# Side-chain changes in a minibinder against a bacterial DUF3795 domain-containing protein

The site on this bacterial DUF3795 domain-containing protein posed a problem of mixed chemistry. Aromatic and aliphatic side chains lay among charged and polar groups, spread over helices and loops. A binder had to cover the nonpolar surface without depriving the polar groups of water or hydrogen-bond partners.

Target sequence: MLFTPEMVAPCGLDCSLCAQAQLKDGPCPGCKKDDDNKPYFCAVLCEIINCEKRIQSGYAYCDECPDFPCEHVMEKETRYTSAYPRRESPLENLQIIRELGMDEFLRQEREQWTCKSCGGPISVHTGVCSACGGK

Starting sequence of the 77-residue minibinder: GSPEEEEAIYYIEKLKERYKDKSPEAIRLLDEMKKAVEEEDGKRYQKIFNEFMKLYGEELLESEELYKLWDYSFLIN

Computed backbone of the complex, before any changes:
Amino acid sequence: MLFTPEMVAPCGLDCSLCAQAQLKDGPCPGCKKDDDNKPYFCAVLCEIINCEKRIQSGYAYCDECPDFPCEHVMEKETRYTSAYPRRESPLENLQIIRELGMDEFLRQEREQWTCKSCGGPISVHTGVCSACGGK
Amino acid sequence: GSPEEEEAIYYIEKLKERYKDKSPEAIRLLDEMKKAVEEEDGKRYQKIFNEFMKLYGEELLESEELYKLWDYSFLIN
């Protein structure tokens, strides 16, 4: 299910905006879960989901770490603010969650990322709605 | 056909040059990946790309080639 707390990655990216999570057949379960639909990079190679410091300390989100924002978080910030058709900032997301709470963050995400034409989700990676192709 | 497909094929060929005479398995996977791009088969692309990542992903971390093919996985589906 999209736009739930479980779909917000520890790095601050909203997995609901990922093209792989929006697939009708075989959707990725998000960074916090594992199944056969989760890409190998996300499951095994991602330095944030596999960060020993975060796992050992029990931080739910990376902004709880004293080293925040570390080089791995900054790589995500740089790529998602500059490399895709639509802009997402994990740093801004975590700040909104910290200051306003998860429920308000998710309300803003639904407002911003729901296709006005059909009600489907817009993907940050493609810049269009995965259901109808609308912008 | 599309610019995105041609870019993906370009980076697949760059990786084939990197693994030329080093890993026949890498070449085989990259050729299968190229075929999936040419056939616009997103599920096959994802499967082969994940297998390639299992074998070579760690040594290719932060390479332009890996990230370009990773980004293409968002488009071909």
């Amino acid at each position: 299910m999209l736009f739930t707390p479980e779909m917000v990655a520890p790095c601050g990216l909203d997995c609901s905006l990922c093209a792989q999570a929006q697939l009708k057949d075989g959707p990725c379960p998000g960074c916090k879960k594992d199944d056969d639909n989760k890409p190998y990079f996300c499951a095994v190679l991602c330095e944030i989901i596999n960060c020993e410091k975060r796992i050992q300390s029990g931080y739910a989100y990376c902004d709880e770490c004293p080293d925040f924002p570390c080089e791995h978080v900054m790589e995500k910030e740089t790529r998602y603010t500059s490399a895709y058709p639509r802009r997402e900032s994990p740093l801004e997301n975590l700040q909104i969650i910290r200051e306003l709470g998860m429920d308000e963050f998710l309300r803003q995400e639904r407002e911003q990322w729901t296709c006005k034409s059909c009600g489907g989700p817009i993907s940050v990676h493609t810049g269009v709605c995965s259901a109808c192709g609308g912008k | 056909g599309s610019p995105e497909e041609e870019e993906a094929i370009y980076y697949i060929e760059k990786l084939k040059e990197r693994y030329k005479d080093k890993s026949p398995e890498a070449i085989r996977l990259l050729d299968e990946m190229k075929k999936a791009v040419e056939e616009e088969d997103g599920k096959r692309y994802q499967k082969i790309f994940n297998e390639f990542m299992k074998l070579y992903g760690e040594e290719l971390l932060e390479s332009e080639e890996l990230y370009k093919l990773w980004d293409y996985s968002f488009l071909i589906n």

Every structure here, and every gain, loss or neutral effect, was computed rather than measured. Each candidate was made from the parent sequence, meaning the best design up to that point, and compared with it. All changes were made in the binder.

## p.Glu58Arg and p.Glu62Lys

Glu58 in binder helix 3 only grazed target Leu45, and Glu62 in the following loop had no lasting target contact. Replacing them with arginine and lysine was predicted to favor binding.

Arg58 rested against target Leu45, while Lys62 formed a salt bridge with target Glu47. The new charge pair was a plausible cause, although neither change was tested alone. Both were carried forward.

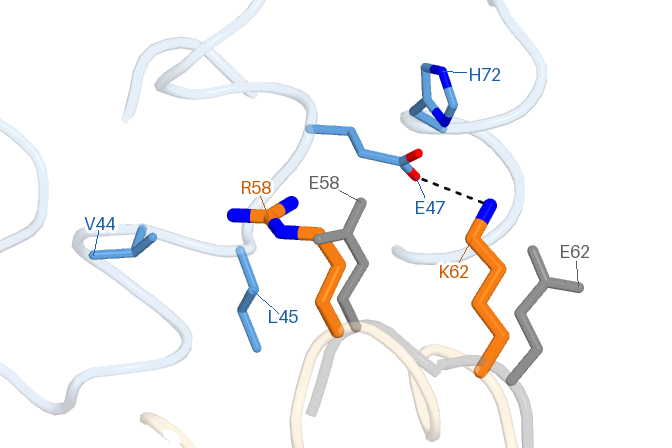
The p.Glu58Arg and p.Glu62Lys changes, with old side chains in gray, new ones in orange, and target Val44, Leu45, Glu47 and His72 in blue. Here and below, any dashes link polar atoms that lie close in one sampled model; the description keeps to bonds found in a majority of the models.

## p.Trp70Ser and p.Asn77Gly

Trp70 in binder helix 4 lay against target Pro39, Phe41 and Cys42, and the terminal Asn77 touched target Leu23. In the predictions, changing them to serine and glycine seemed to leave affinity far lower.

The binder could not be placed reliably. Losing the large nonpolar ring at position 70 was a likely cause, though the flexible glycine may have contributed.

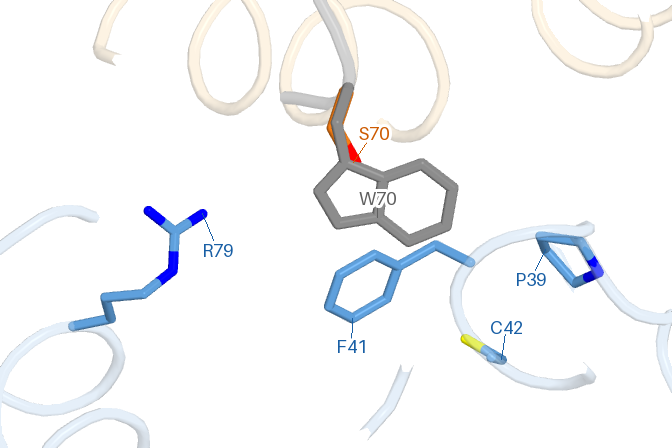
The p.Trp70Ser change beside target Pro39, Phe41, Cys42 and Arg79.

## p.Trp70Met and p.Asn77Tyr

Here methionine replaced the tryptophan covering target Pro39, Phe41 and Cys42, and tyrosine replaced the asparagine beside target Leu23. The expected effect was that binding became neither stronger nor weaker.

Met70 retained only target Phe41, while Tyr77 reached target Ala19 as well as Leu23. Methionine may have been an adequate nonpolar substitute, or the tyrosine may have offset a loss. Neither change was kept.

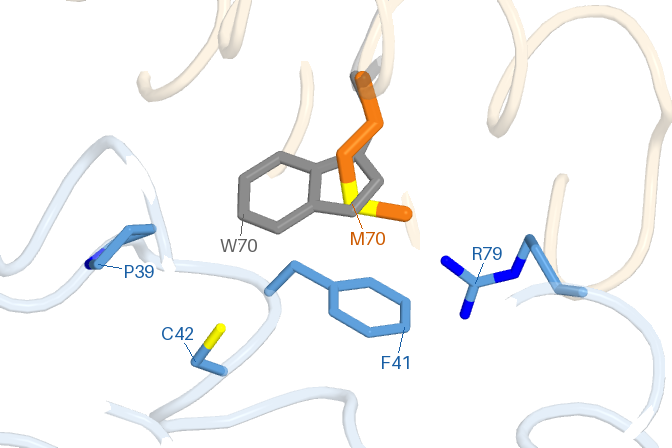
The p.Trp70Met change beside target Pro39, Phe41, Cys42 and Arg79.

## p.Phe74Pro and p.Leu75Tyr

In binder helix 4, Phe74 sat among target Cys18, Ala19, Gln20 and His125, while Leu75 brushed target His125 and Thr126. Proline and tyrosine at these positions disfavored modelled binding.

Pro74 touched target Ala19 and Thr126, and Tyr75 scarcely reached His125. Binder Tyr67 gained contact with target Arg79, but other contacts with target Gln20, Tyr40 and Phe41 were lost. Proline probably strained the helix as well as removing the aromatic ring.

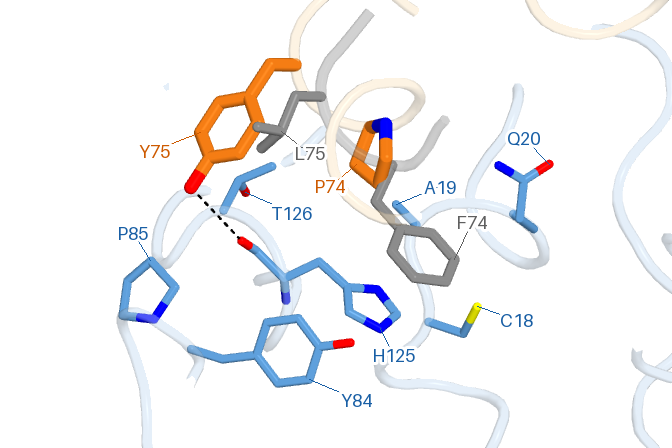
The p.Phe74Pro and p.Leu75Tyr changes near target Cys18, Ala19, Gln20, His125 and Thr126.

## p.Met53Leu

Met53 in binder helix 3 leaned on target Tyr40 and Phe41. Changing it to leucine appeared to leave predicted affinity higher.

Leu53 kept both aromatic partners and added target Leu45, although binder Leu61 lost contact with target Phe41. The branched, less flexible side chain probably fitted this nonpolar patch better. The change joined the parent sequence.

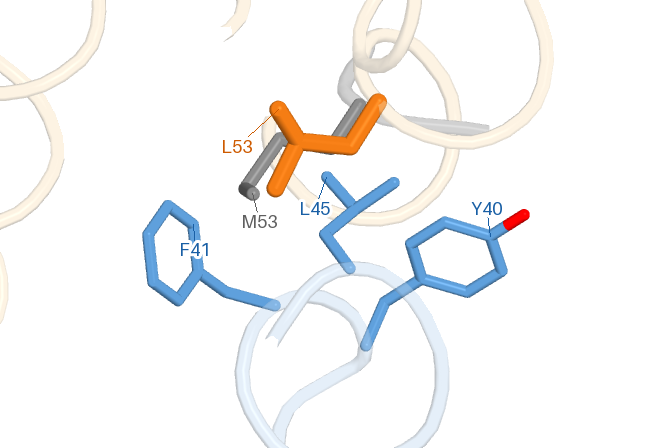
The p.Met53Leu change against target Tyr40, Phe41 and Leu45.

## p.Lys54Trp

Lys54 in binder helix 3 lay against target Tyr40. The computed effect of putting tryptophan there was weaker binding.

Trp54 still touched the same tyrosine, so the contacts did not explain the loss. Lysine's flexible chain and water-seeking tip may have suited the position better than a rigid ring.

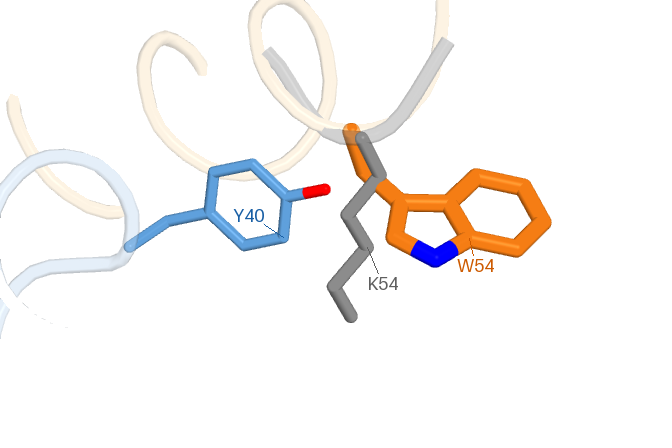
The p.Lys54Trp change next to target Tyr40.

## p.Leu53Ser and p.Phe74Tyr

Binder Leu53 contacted target Tyr40, Phe41 and Leu45, while Phe74 met target Cys18, Ala19, Gln20 and His125. Changing them to serine and tyrosine was predicted to disfavor binding.

Ser53 kept only target Tyr40, whereas Tyr74 preserved the phenylalanine's partners. This pointed to lost nonpolar coverage at position 53, but a penalty for tyrosine's added hydroxyl could not be excluded.

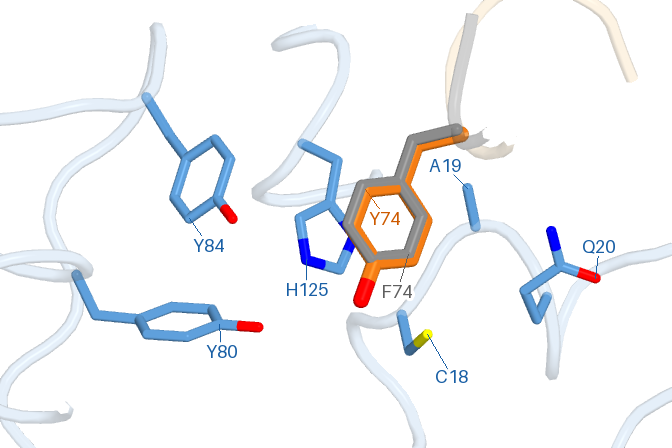
The p.Phe74Tyr change among target Cys18, Ala19, Gln20, Tyr80, Tyr84 and His125.

## p.Phe74Thr

This candidate changed only binder Phe74, the ring against target Cys18, Ala19, Gln20 and His125. Threonine seemed to leave computed affinity much lower.

Thr74 merely skimmed target Ala19, Gln20 and His125. Binder Lys43 lost its salt bridge to target Asp25 and binder Asn50 lost its hold on target Tyr40, although new contacts formed with target Glu47 and Arg79. The ring apparently helped to seat the whole binder.

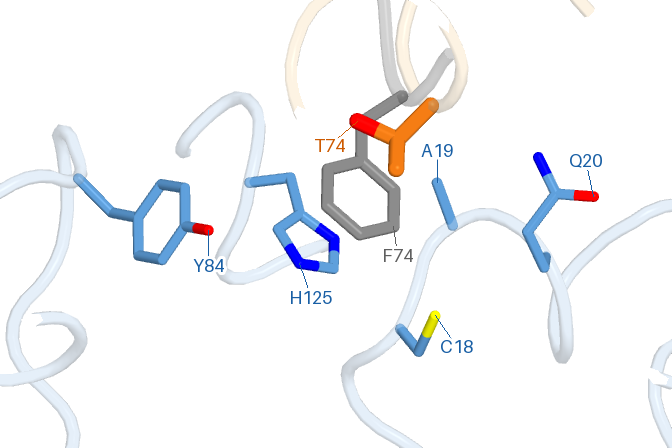
The p.Phe74Thr change among target Cys18, Ala19, Gln20, Tyr84 and His125.

## p.Gly57Ile

Gly57 in binder helix 3 made only glancing contact with target Leu45. With isoleucine in its place, binding was expected to become far weaker.

No dependable model of the complex emerged. Glycine may have let the helix approach the target so closely that a branched side chain had no room.

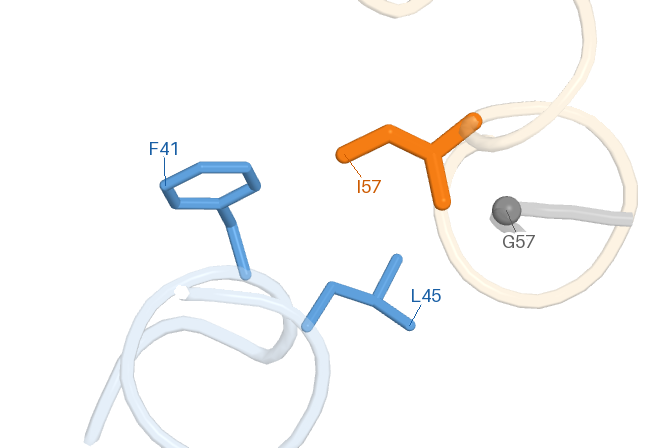
The p.Gly57Ile change near target Phe41 and Leu45.

## p.Asn50Phe

Asn50 in binder helix 3 rested against target Tyr40 and hydrogen-bonded to its backbone. Phenylalanine in this part of the binding region strongly disfavored predicted binding.

The bound arrangement became uncertain. A phenylalanine side chain cannot form that hydrogen bond, and its bulk probably crowded the target's main chain.

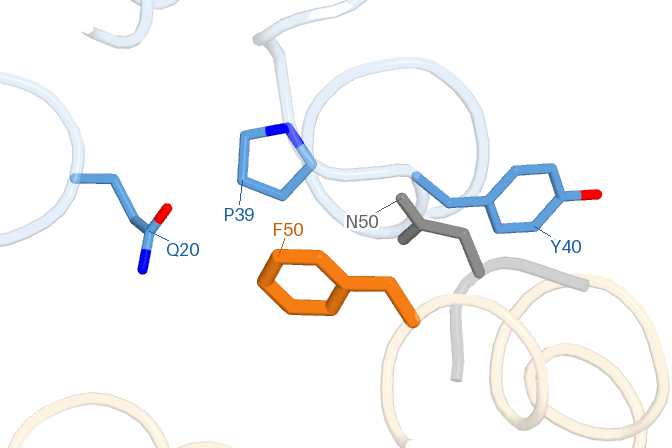
The p.Asn50Phe change near target Gln20, Pro39 and Tyr40.

## p.Leu53Trp and p.Phe74Ser

Binder Leu53, against target Tyr40, Phe41 and Leu45, became tryptophan. Binder Phe74, against target Cys18, Ala19, Gln20 and His125, became serine. The pair appeared to leave modelled affinity far lower.

The binder's position was too uncertain for contacts to be assigned. Crowding at position 53, an empty space at 74, or both could have been responsible.

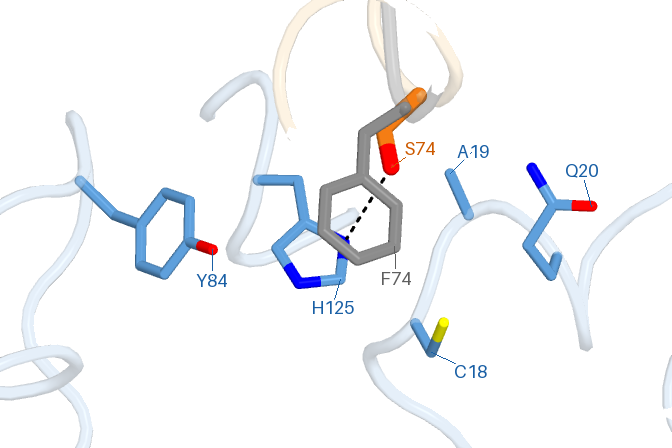
The p.Phe74Ser change among target Cys18, Ala19, Gln20, Tyr84 and His125.

## p.Leu61Ile and p.Asp71Ala

Binder loop residue Leu61 touched target Leu45, and Asp71 in helix 4 lay against target Tyr84 and hydrogen-bonded to it. With isoleucine and alanine there, predicted binding was about as strong as before.

Ile61 only brushed target Leu45 and Glu47, and Ala71 hardly reached Tyr84. Binder Lys43, Asn50 and Arg58 also lost interactions. New contacts from binder Phe74 to target Tyr84 and from Leu75 to target Thr126 may have compensated. The parent sequence was retained.

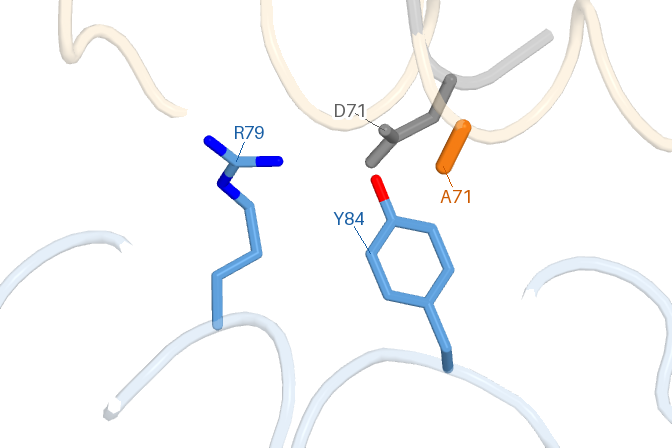
The p.Asp71Ala change beside target Arg79 and Tyr84.

## p.Leu66Trp and p.Phe74Thr

In binder helix 4, Leu66 touched target Phe41, and Phe74 met target Cys18, Ala19, Gln20 and His125. Changing them to tryptophan and threonine was computed to disfavor binding heavily.

Trp66 kept target Phe41, while Thr74 retained only Ala19 and His125. Nearby contacts rearranged, with binder Leu53 and Tyr67 leaving target Phe41. Since p.Phe74Thr alone had caused a large predicted loss, the tryptophan's share was unclear.

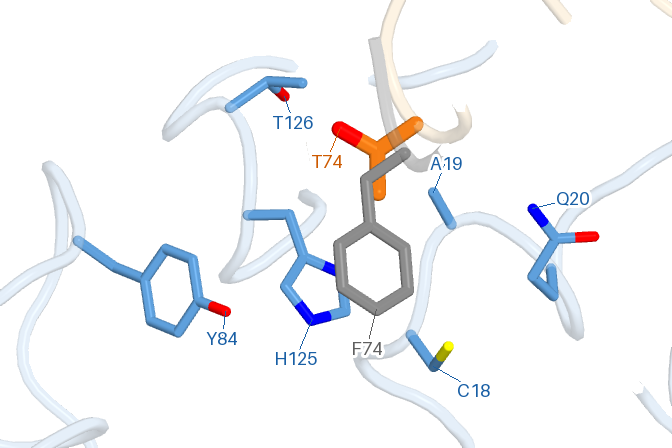
The p.Phe74Thr change near target Cys18, Ala19, Gln20, His125 and Thr126.

## p.Lys54Phe

Phenylalanine replaced binder Lys54, the helix 3 neighbor of target Tyr40. This seemed to leave predicted affinity lower.

Phe54 stayed against the tyrosine, but binder Asn50 lost its hydrogen bond to that residue's backbone. Together with p.Lys54Trp, this suggested that aromatic rings suited position 54 poorly, even beside an aromatic target residue.

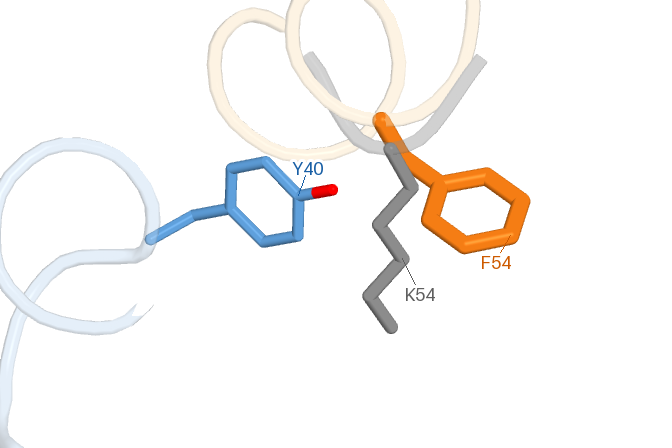
The p.Lys54Phe change next to target Tyr40.

## p.Leu53Trp and p.Asn77Ala

Binder Leu53 covered target Tyr40, Phe41 and Leu45, and Asn77 touched target Leu23. The expected effect of changing them to tryptophan and alanine was much weaker binding.

Trp53 kept the same partners, Ala77 made no stable contact, and the backbone of binder Ser73 lost its hydrogen bond to target Gln20. The larger ring may have shifted the binder, but its effect could not be separated from that of the shortened terminal side chain.

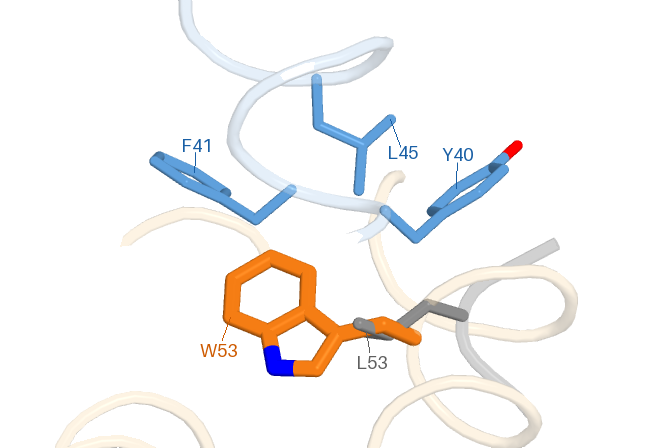
The p.Leu53Trp change against target Tyr40, Phe41 and Leu45.

## p.Gln46Arg and p.Arg58Glu

In binder helix 3, Gln46 hydrogen-bonded to target Gln20, and Arg58 rested on target Leu45. Placing arginine at 46 and restoring glutamate at 58 strongly favored predicted binding.

Arg46 lay along target Gln20 and Leu23, while Glu58 only grazed Leu45. Binder Ser73 now bonded to target Gln20 through its side chain instead of its backbone. The longer reach of Arg46 may have helped, though neither change was isolated. Both were carried forward.

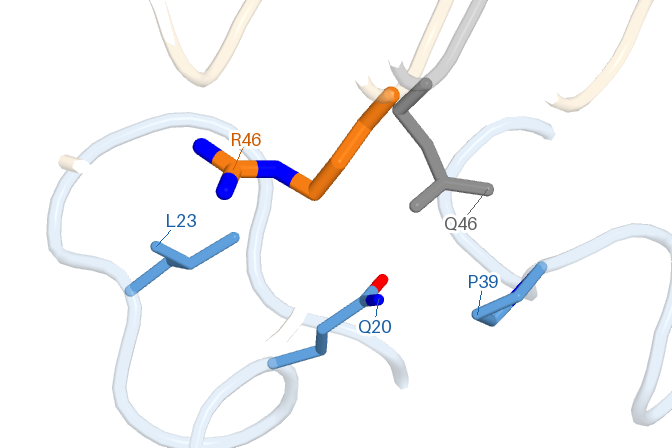
The p.Gln46Arg change beside target Gln20, Leu23 and Pro39.

## p.Pro3Ser

Pro3 in binder helix 1 had no persistent contact with the target. Serine appeared to leave computed affinity about where it was.

Ser3 made no lasting contact either, and its distance from the interface probably explained the result. The change was not kept.

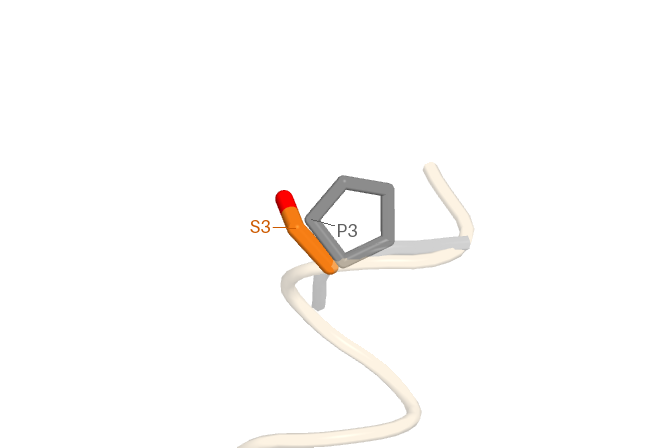
The p.Pro3Ser change, with no target residue close enough to be drawn.

## p.Lys54Asp and p.Phe74Ser

Binder Lys54 lay on target Tyr40, and Phe74 on target Cys18, Ala19, Gln20 and His125. With aspartate and serine in their places, modelled binding became far weaker.

Asp54 kept target Tyr40 and hydrogen-bonded to it, while Ser74 bonded to target Gln20 and touched His125. Helix 4 gained other contacts, but binder Asp71 lost a salt bridge to target Arg79. The new polar bonds apparently could not make up for removing the ring and the lysine.

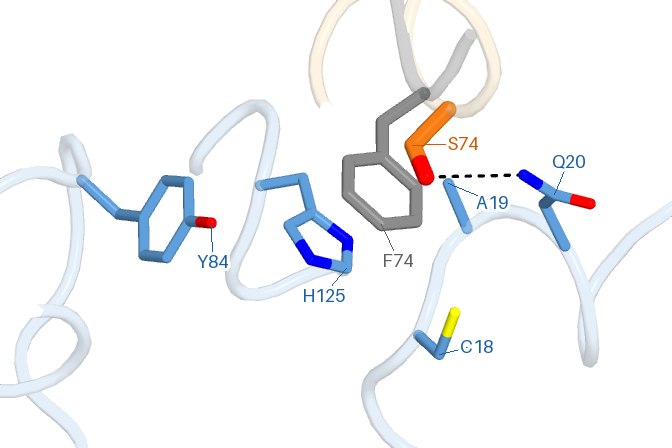
The p.Phe74Ser change near target Cys18, Ala19, Gln20, Tyr84 and His125.

## p.Gly57Pro and p.Leu66Ile

Binder Gly57 skimmed target Leu45, and Leu66 leaned on target Phe41. Proline and isoleucine at these helical positions were predicted to disfavor binding.

Pro57 had no sustained target contact, while Ile66 kept target Phe41. Proline may have distorted helix 3, although isoleucine, a poorer helix former than leucine, could also have contributed.

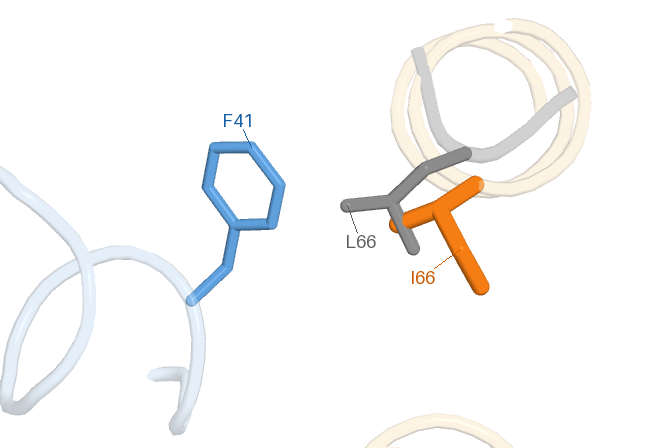
The p.Leu66Ile change next to target Phe41.

## The resulting design: p.Gln46Arg, p.Met53Leu and p.Glu62Lys

The best design overall was the candidate made with p.Gln46Arg and p.Arg58Glu, which had inherited p.Met53Leu and p.Glu62Lys. Position 58 was thus back to its starting glutamate. The design was predicted to bind far better than the starting sequence, and its interface was modelled with confidence.

Final sequence: GSPEEEEAIYYIEKLKERYKDKSPEAIRLLDEMKKAVEEEDGKRYRKIFNEFLKLYGEELLKSEELYKLWDYSFLIN

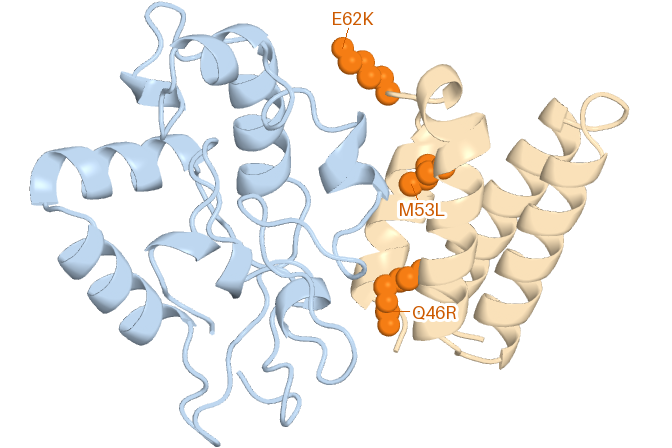
The whole final complex, with the target in pale blue, the binder in pale orange, and side chains that differ from the start as orange spheres.

## What the target wanted from a binder

Binder helices 3 and 4 carried the interface. The predictions favored phenylalanine at 74 against target Cys18, Ala19, Gln20 and His125, and leucine at 53 against target Tyr40 and Phe41. Binder Leu66, Tyr67 and Trp70 completed the nonpolar cover around target Phe41, with methionine tolerated at 70 when paired with Tyr77.

Around this core, the predictions favored asparagine at 50 to bond with the backbone of target Tyr40, lysine at 54 and glycine at 57. Long, basic side chains at 46 and 62 were also favored, each as part of a paired change. Binder Lys43 and Asp71 formed salt bridges with target Asp25 and Arg79, although a candidate with neither bridge fared about as well as its parent sequence.

The predictions argued most directly against threonine at 74, aromatic rings at 50 or 54, and isoleucine at 57. Paired changes also cautioned against serine or tryptophan at 53, serine at 70 or 74, and proline within either binding helix.